The target is a glutaredoxin from Vairimorpha, possibly a single domain of the full protein. The site of interest combines a helical stretch near its N-terminus with neighboring loops, part of a second helix and the edge of a strand.

Target sequence: MEDLTLQQALYQNDNFMIVRKGCPFCAEASRMLHYKKIKITEYDKDEYTKLKEEAQEKYKHRTFPLIVLDKQFVGGCSDLKKKSDIE

The binder is a 120-residue nanobody, numbered sequentially rather than by an antibody scheme.

Starting sequence: QVQLQESGGGLVQPGGSLRLSCAASGSSFRILVMGWYRQDPGKGRELVALIDTGGSAVYAGSVKGRFTISRDNAKNTVYLEMSSLKPEDTAVYYCNALAEARDGRPYTFWGQGTQVTVSS

Structure prediction before any mutation:
């Protein structure tokens, strides 16, 4: 799809994640965020290849989901779970 | 701390043109994205245009082809050239910046806004 950059995604969204089709960890992360009423924009890695590449390089995170909350990198599904448990 | 100073607003006739400017100043931050939002009376703010450090620009559909955003990275200044102005472009236009602190944490900064009025 498009040339959306990481800077543009961060500018337009407080919360977003980059996901892969058929990814169970992405589905789990989505359910957790929905349960907590956190609005999040999901970007498919194959439709947003520039965003994916820039995020992977900046955050050194190669798996999916790649989660950003409050414009800050969180990590993947396991990192989201840790953040939620520690609250 | 980043300070944003807007200028260039005013009253114009339909079909007219204006150029808005916004200069960012301050230390300890790296400006990543600059852009413009606008707000109609009684409504929320809407994105008008943004531009990143590489010059990639995004526009709202309502302004594509009429507005042009540009950026002078050396001056940390963003410009919005508005042409073919319509009464529905009447709004307060806010400069906005996404900036990164030394620890890598991003912050959003807003200007005070400048009024654009297109008389009908």
């Amino acid at each position: 799809m498009e040339d959306l950059t990481l800077q543009q995604a961060l500018y337009q969204n407080d919360n977003f994640m980059i996901v892969r089709k058929g990814c169970p960890f992405c589905a789990e992360a989505s359910r957790m965020l929905h349960y907590k009423k956190i609005k999040i924009t999901e970007y498919d890695k194959d439709e947003y290849t520039k965003l994916k590449e820039e995020a992977q390089e900046k955050y050194k995170h190669r798996t999916f989901p790649l989660i950003v909350l409050d414009k800050q990198f969180v990590g993947g599904c396991s990192d989201l779970k840790k953040k939620s448990d520690i609250e | 701390q980043v300070q944003l100073q807007e200028s260039g607003g005013g009253l114009v006739q339909p079909g007219g043109s204006l150029r808005l400017s916004c200069a960012a100043s301050g230390s300890s931050f790296r400006i990543l994205v600059m852009g413009w939002y606008r707000q109609d009376p009684g409504k929320g703010r809407e994105l008008v245009a943004l531009i990143d450090t590489g010059g990639s620009a995004v526009y709202a559909g309502s302004v594509k082809g009429r507005f042009t955003i540009s950026r002078d990275n050396a001056k940390n200044t963003v410009y919005l050239e508005m042409s073919s102005l319509k009464p529905e472009d009447t709004a307060v236009y806010y400069c906005n910046a996404l900036a990164e602190a030394r620890d890598g944490r991003p912050y959003t900064f807003w200007g005070q806004g400048t009024q654009v009025t297109v008389s009908s």

All the complexes here are models, and every binding outcome is predicted from them rather than measured. Each candidate carries one binder mutation and is compared with the baseline, the best design so far.

We begin with A57T, in CDR2. The starting design has no reliable pose, so A57 has no contacts to assign. The candidate ranks better and becomes the baseline. T57 only grazes the target's Q8, too little to explain the gain.

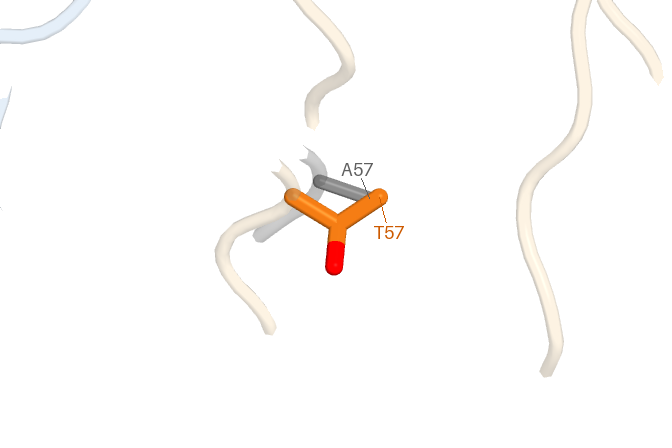
Close-up of A57T, with the old side chain gray and the new one orange; target residues, blue in these views, are too distant to appear here. The close-ups each come from a single predicted structure, whose polar contacts are dashed; a bond that most other predictions lack is treated as absent in the text.

S28D changes a CDR1 serine that has no consistent contact with the target. Computed binding goes up, and D28 is carried forward. The aspartate makes no lasting contact either, but elsewhere binder L47 now packs against target Y11, binder T53 rests on Q7, and binder N96 gains a backbone hydrogen bond to Y11. The effect therefore seems indirect.

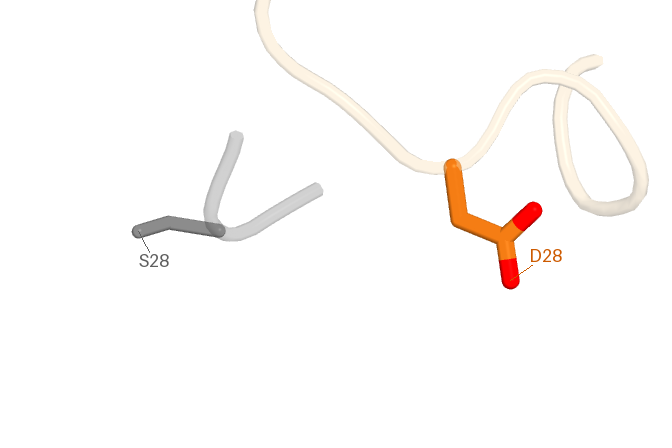
S28D, with the old binder overlaid on the new pose and no target residue near enough to draw.

G54D adds an acidic side chain in CDR2, where the glycine just brushes target Q7. This candidate ranks far worse, with no trustworthy pose. Glycine allows backbone angles that other residues find costly, and the loop may depend on that freedom.

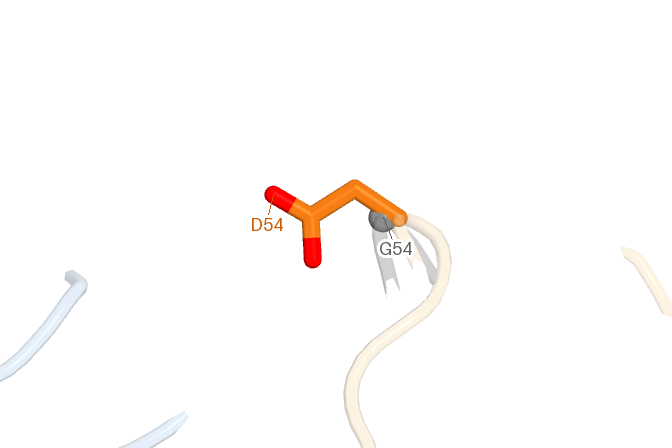
G54D overlaid on the baseline pose, with no target residue near enough to draw.

L50Q alters a CDR2 leucine that lies against target Q8, Y11 and Q12. By the model, the candidate is far less likely to bind, and it cannot be placed with confidence. Although its partners have polar tips, this position probably needs leucine's fitted, nonpolar surface against their carbon atoms.

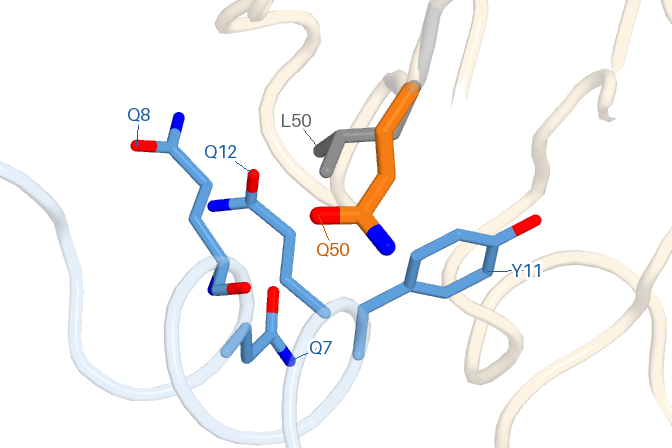
L50Q overlaid on the baseline pose, beside target Q7, Q8, Y11 and Q12.

In CDR3, P106N replaces a proline that packs against target K71 and Q72. The mutation is predicted to strengthen binding and joins T57 and D28 in the baseline. N106 stays against K71 and hydrogen-bonds to its backbone, while over in CDR2, binder S56 gains a hydrogen bond to Q8. Proline has no donor to offer, so asparagine plausibly satisfies a backbone group that proline could not.

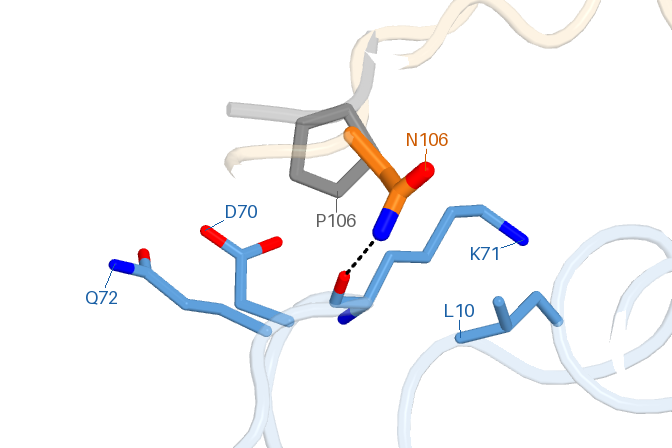
P106N with target L10, D70, K71 and Q72.

M34L exchanges one hydrophobic residue for another in CDR1, where methionine has only glancing contact with target Y11. The ranking is about the same, and the baseline keeps M34. Leucine touches Y11 just as lightly. This side chain usually points into the nanobody core, which may be why the interface is indifferent.

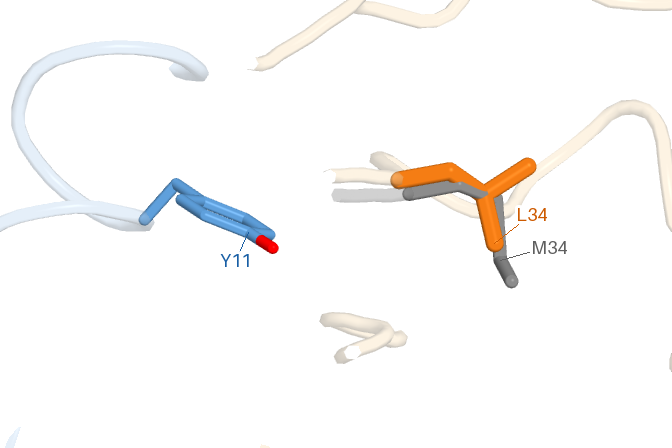
M34L with target Y11.

Next door, G35A adds a methyl group to a CDR1 glycine whose backbone hydrogen-bonds to target Y11. Computed binding drops sharply, and no dependable pose remains. A likely explanation is that the tyrosine reaches the binder's backbone through the space a side chain would occupy.

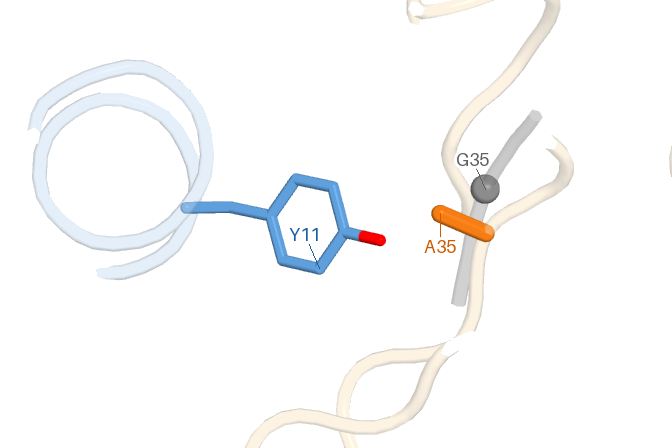
G35A with target Y11.

G35S puts a small polar residue at the same backbone contact with Y11. It ranks far worse than the baseline, again without a settled pose. Serine can form hydrogen bonds, but that apparently does not make up for the room it takes.

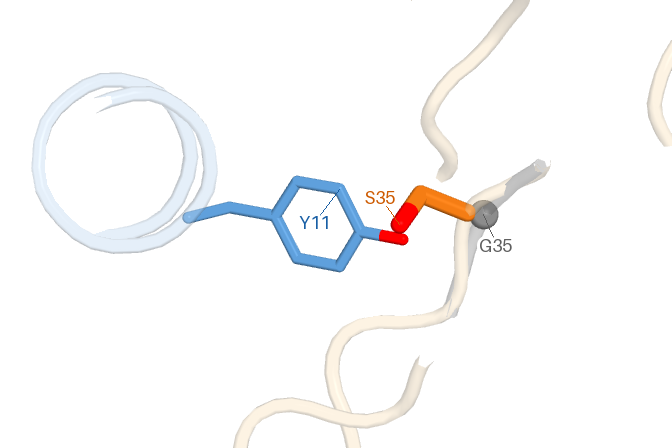
G35S overlaid on the baseline pose, beside target Y11.

G35I replaces this Y11-bonded glycine with a branched hydrophobic residue. The model finds the candidate much less likely to bind and gives no convincing pose. Isoleucine often packs well against aromatic rings, but here it would presumably block the ring's approach.

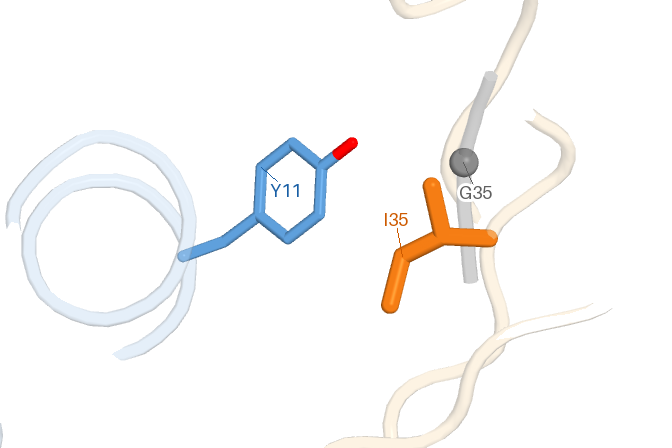
G35I with target Y11.

V33S changes a CDR1 valine that sits against target Q7 and Y11. The candidate ranks far worse. S33 still contacts Y11 and now hydrogen-bonds to Q7, but the salt bridge between binder K64 and target E2 disappears. The new bond seems a poor exchange for valine's nonpolar packing.

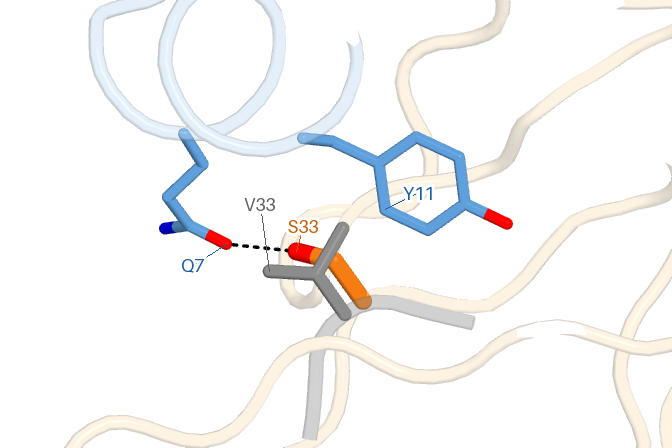
V33S with target Q7 and Y11.

G35D brings a negative charge to the glycine that bonds to Y11 through its backbone. It is predicted to weaken binding greatly, and the pose becomes uncertain. Small, polar, hydrophobic and charged replacements all fare alike here, which points to lack of space as the shared cause.

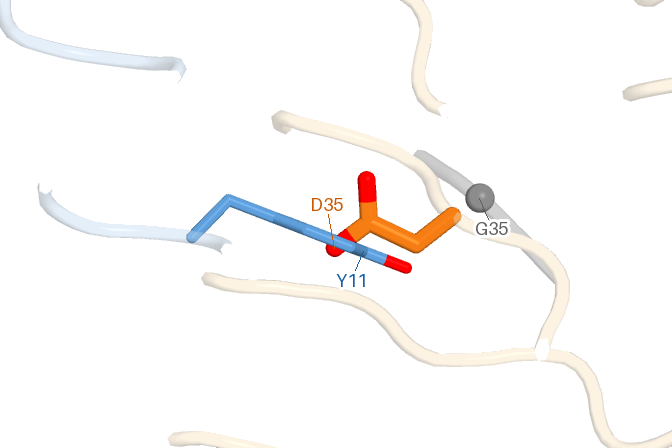
G35D overlaid on the baseline pose, beside target Y11.

L50F puts an aromatic ring in place of the leucine packed against target Q8, Y11 and Q12. Computed binding falls steeply. F50 keeps those partners, but binder L47 loses its packing on Q12, D52 its hydrogen bond to T5, and S56 its hydrogen bond to Q8. The larger ring may push the helix out of register with these neighbors. Taken with L50Q, this suggests that both shape and nonpolar character matter.

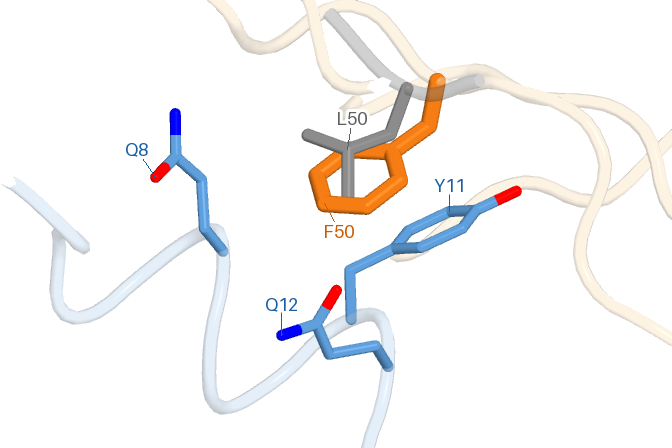
L50F with target Q8, Y11 and Q12.

V33T keeps the branched shape of the valine that packs against Q7 and Y11, but swaps a methyl for a hydroxyl. It ranks worse, though by less than V33S. T33 hydrogen-bonds to Q7 and stays against Y11, while the links from binder D52 to target T5 and from binder K64 to target E2 are lost. The order of valine, threonine, then serine suggests that each nonpolar group counts here.

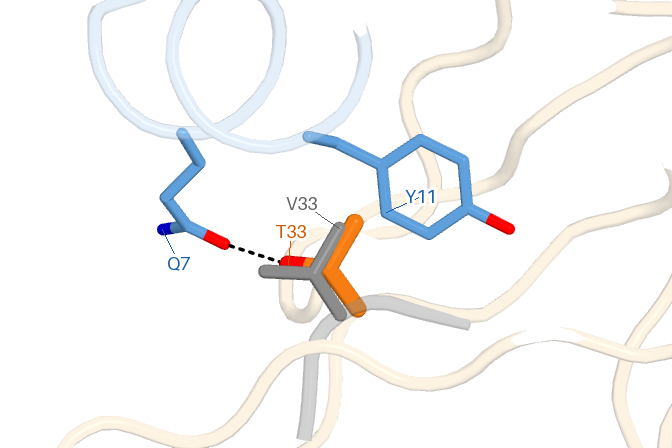
V33T with target Q7 and Y11.

N96W changes a CDR3 asparagine that packs against target Y11 and hydrogen-bonds to it through both backbone and side chain. The candidate is far less likely to bind, by the model, and has no reliable pose. Tryptophan removes the side-chain amide and probably crowds the tyrosine as well.

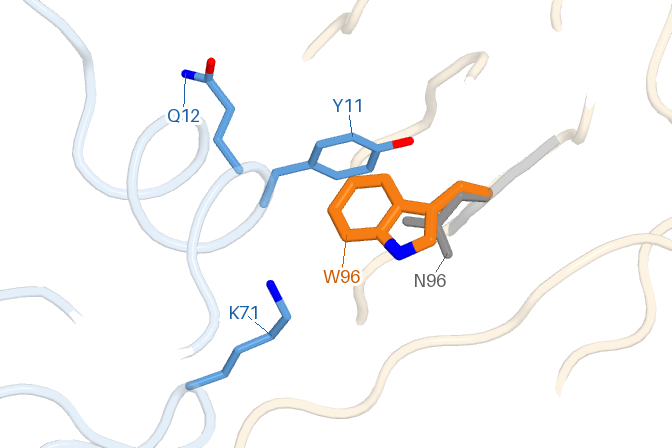
N96W overlaid on the baseline pose, beside target Y11, Q12 and K71.

D52H replaces a CDR2 aspartate that hydrogen-bonds to target T5 and Q8 and leans on Q7. The ranking is far worse. H52 still bonds to T5 and packs against T5 and Q7, but the bond to Q8 is gone. Binder L50 also loses its packing on Q12, T53 its packing on Q7, and S56 its bond to Q8. A compact carboxylate can bridge neighboring donors in a way the bulkier ring apparently cannot.

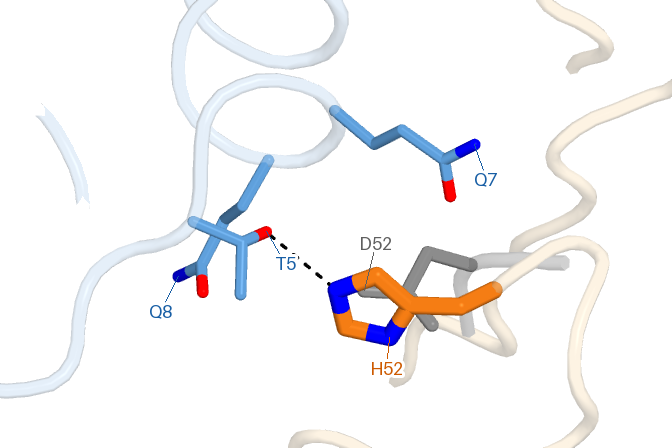
D52H with target T5, Q7 and Q8.

S56E lengthens and charges a CDR2 serine that hydrogen-bonds to target Q8. Computed binding goes down by a wide margin, leaving no credible pose. Glutamate may overshoot Q8, or its charge may sit poorly near binder D52.

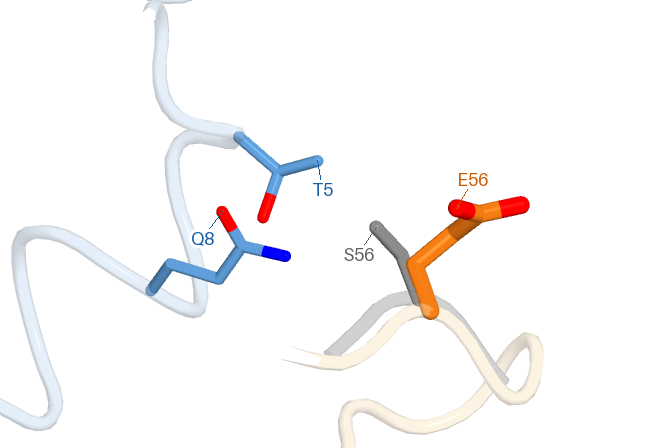
S56E overlaid on the baseline pose, beside target T5 and Q8.

The best design overall carries S28D, A57T and P106N. It ranks far better than the start, although its predicted interface is only moderately confident.

Final sequence: QVQLQESGGGLVQPGGSLRLSCAASGSDFRILVMGWYRQDPGKGRELVALIDTGGSTVYAGSVKGRFTISRDNAKNTVYLEMSSLKPEDTAVYYCNALAEARDGRNYTFWGQGTQVTVSS

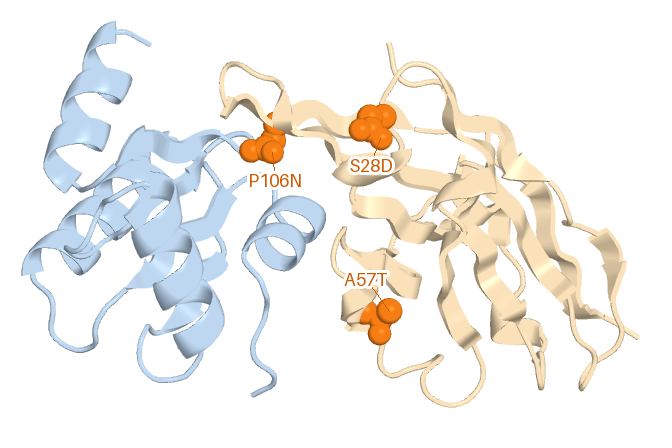
The final complex, with the target pale blue, the binder pale orange and the mutated side chains as orange spheres.

The predictions favor a binder that fits closely around target Y11. That means glycine at binder position 35, a compact hydrogen-bonding asparagine at 96, and aliphatic packing from V33 and L50. Y37, L47 and L98 complete the enclosure, though they are untested. Beside it, target T5, Q7 and Q8 are served by short polar side chains, D52, T53 and S56, with glycine preferred over aspartate at 54.

Toward the edge of the site, the models favor asparagine over proline at 106, where it bonds to the backbone of target K71. They also show untested salt bridges from binder K64 to target E2 and from binder E100 to target K58. T57 and D28 are worth keeping despite little or no direct contact. The changes to avoid, by these predictions, are any side chain at 35, polar replacements at 33 or 50, and added bulk at 50, 52, 56 or 96.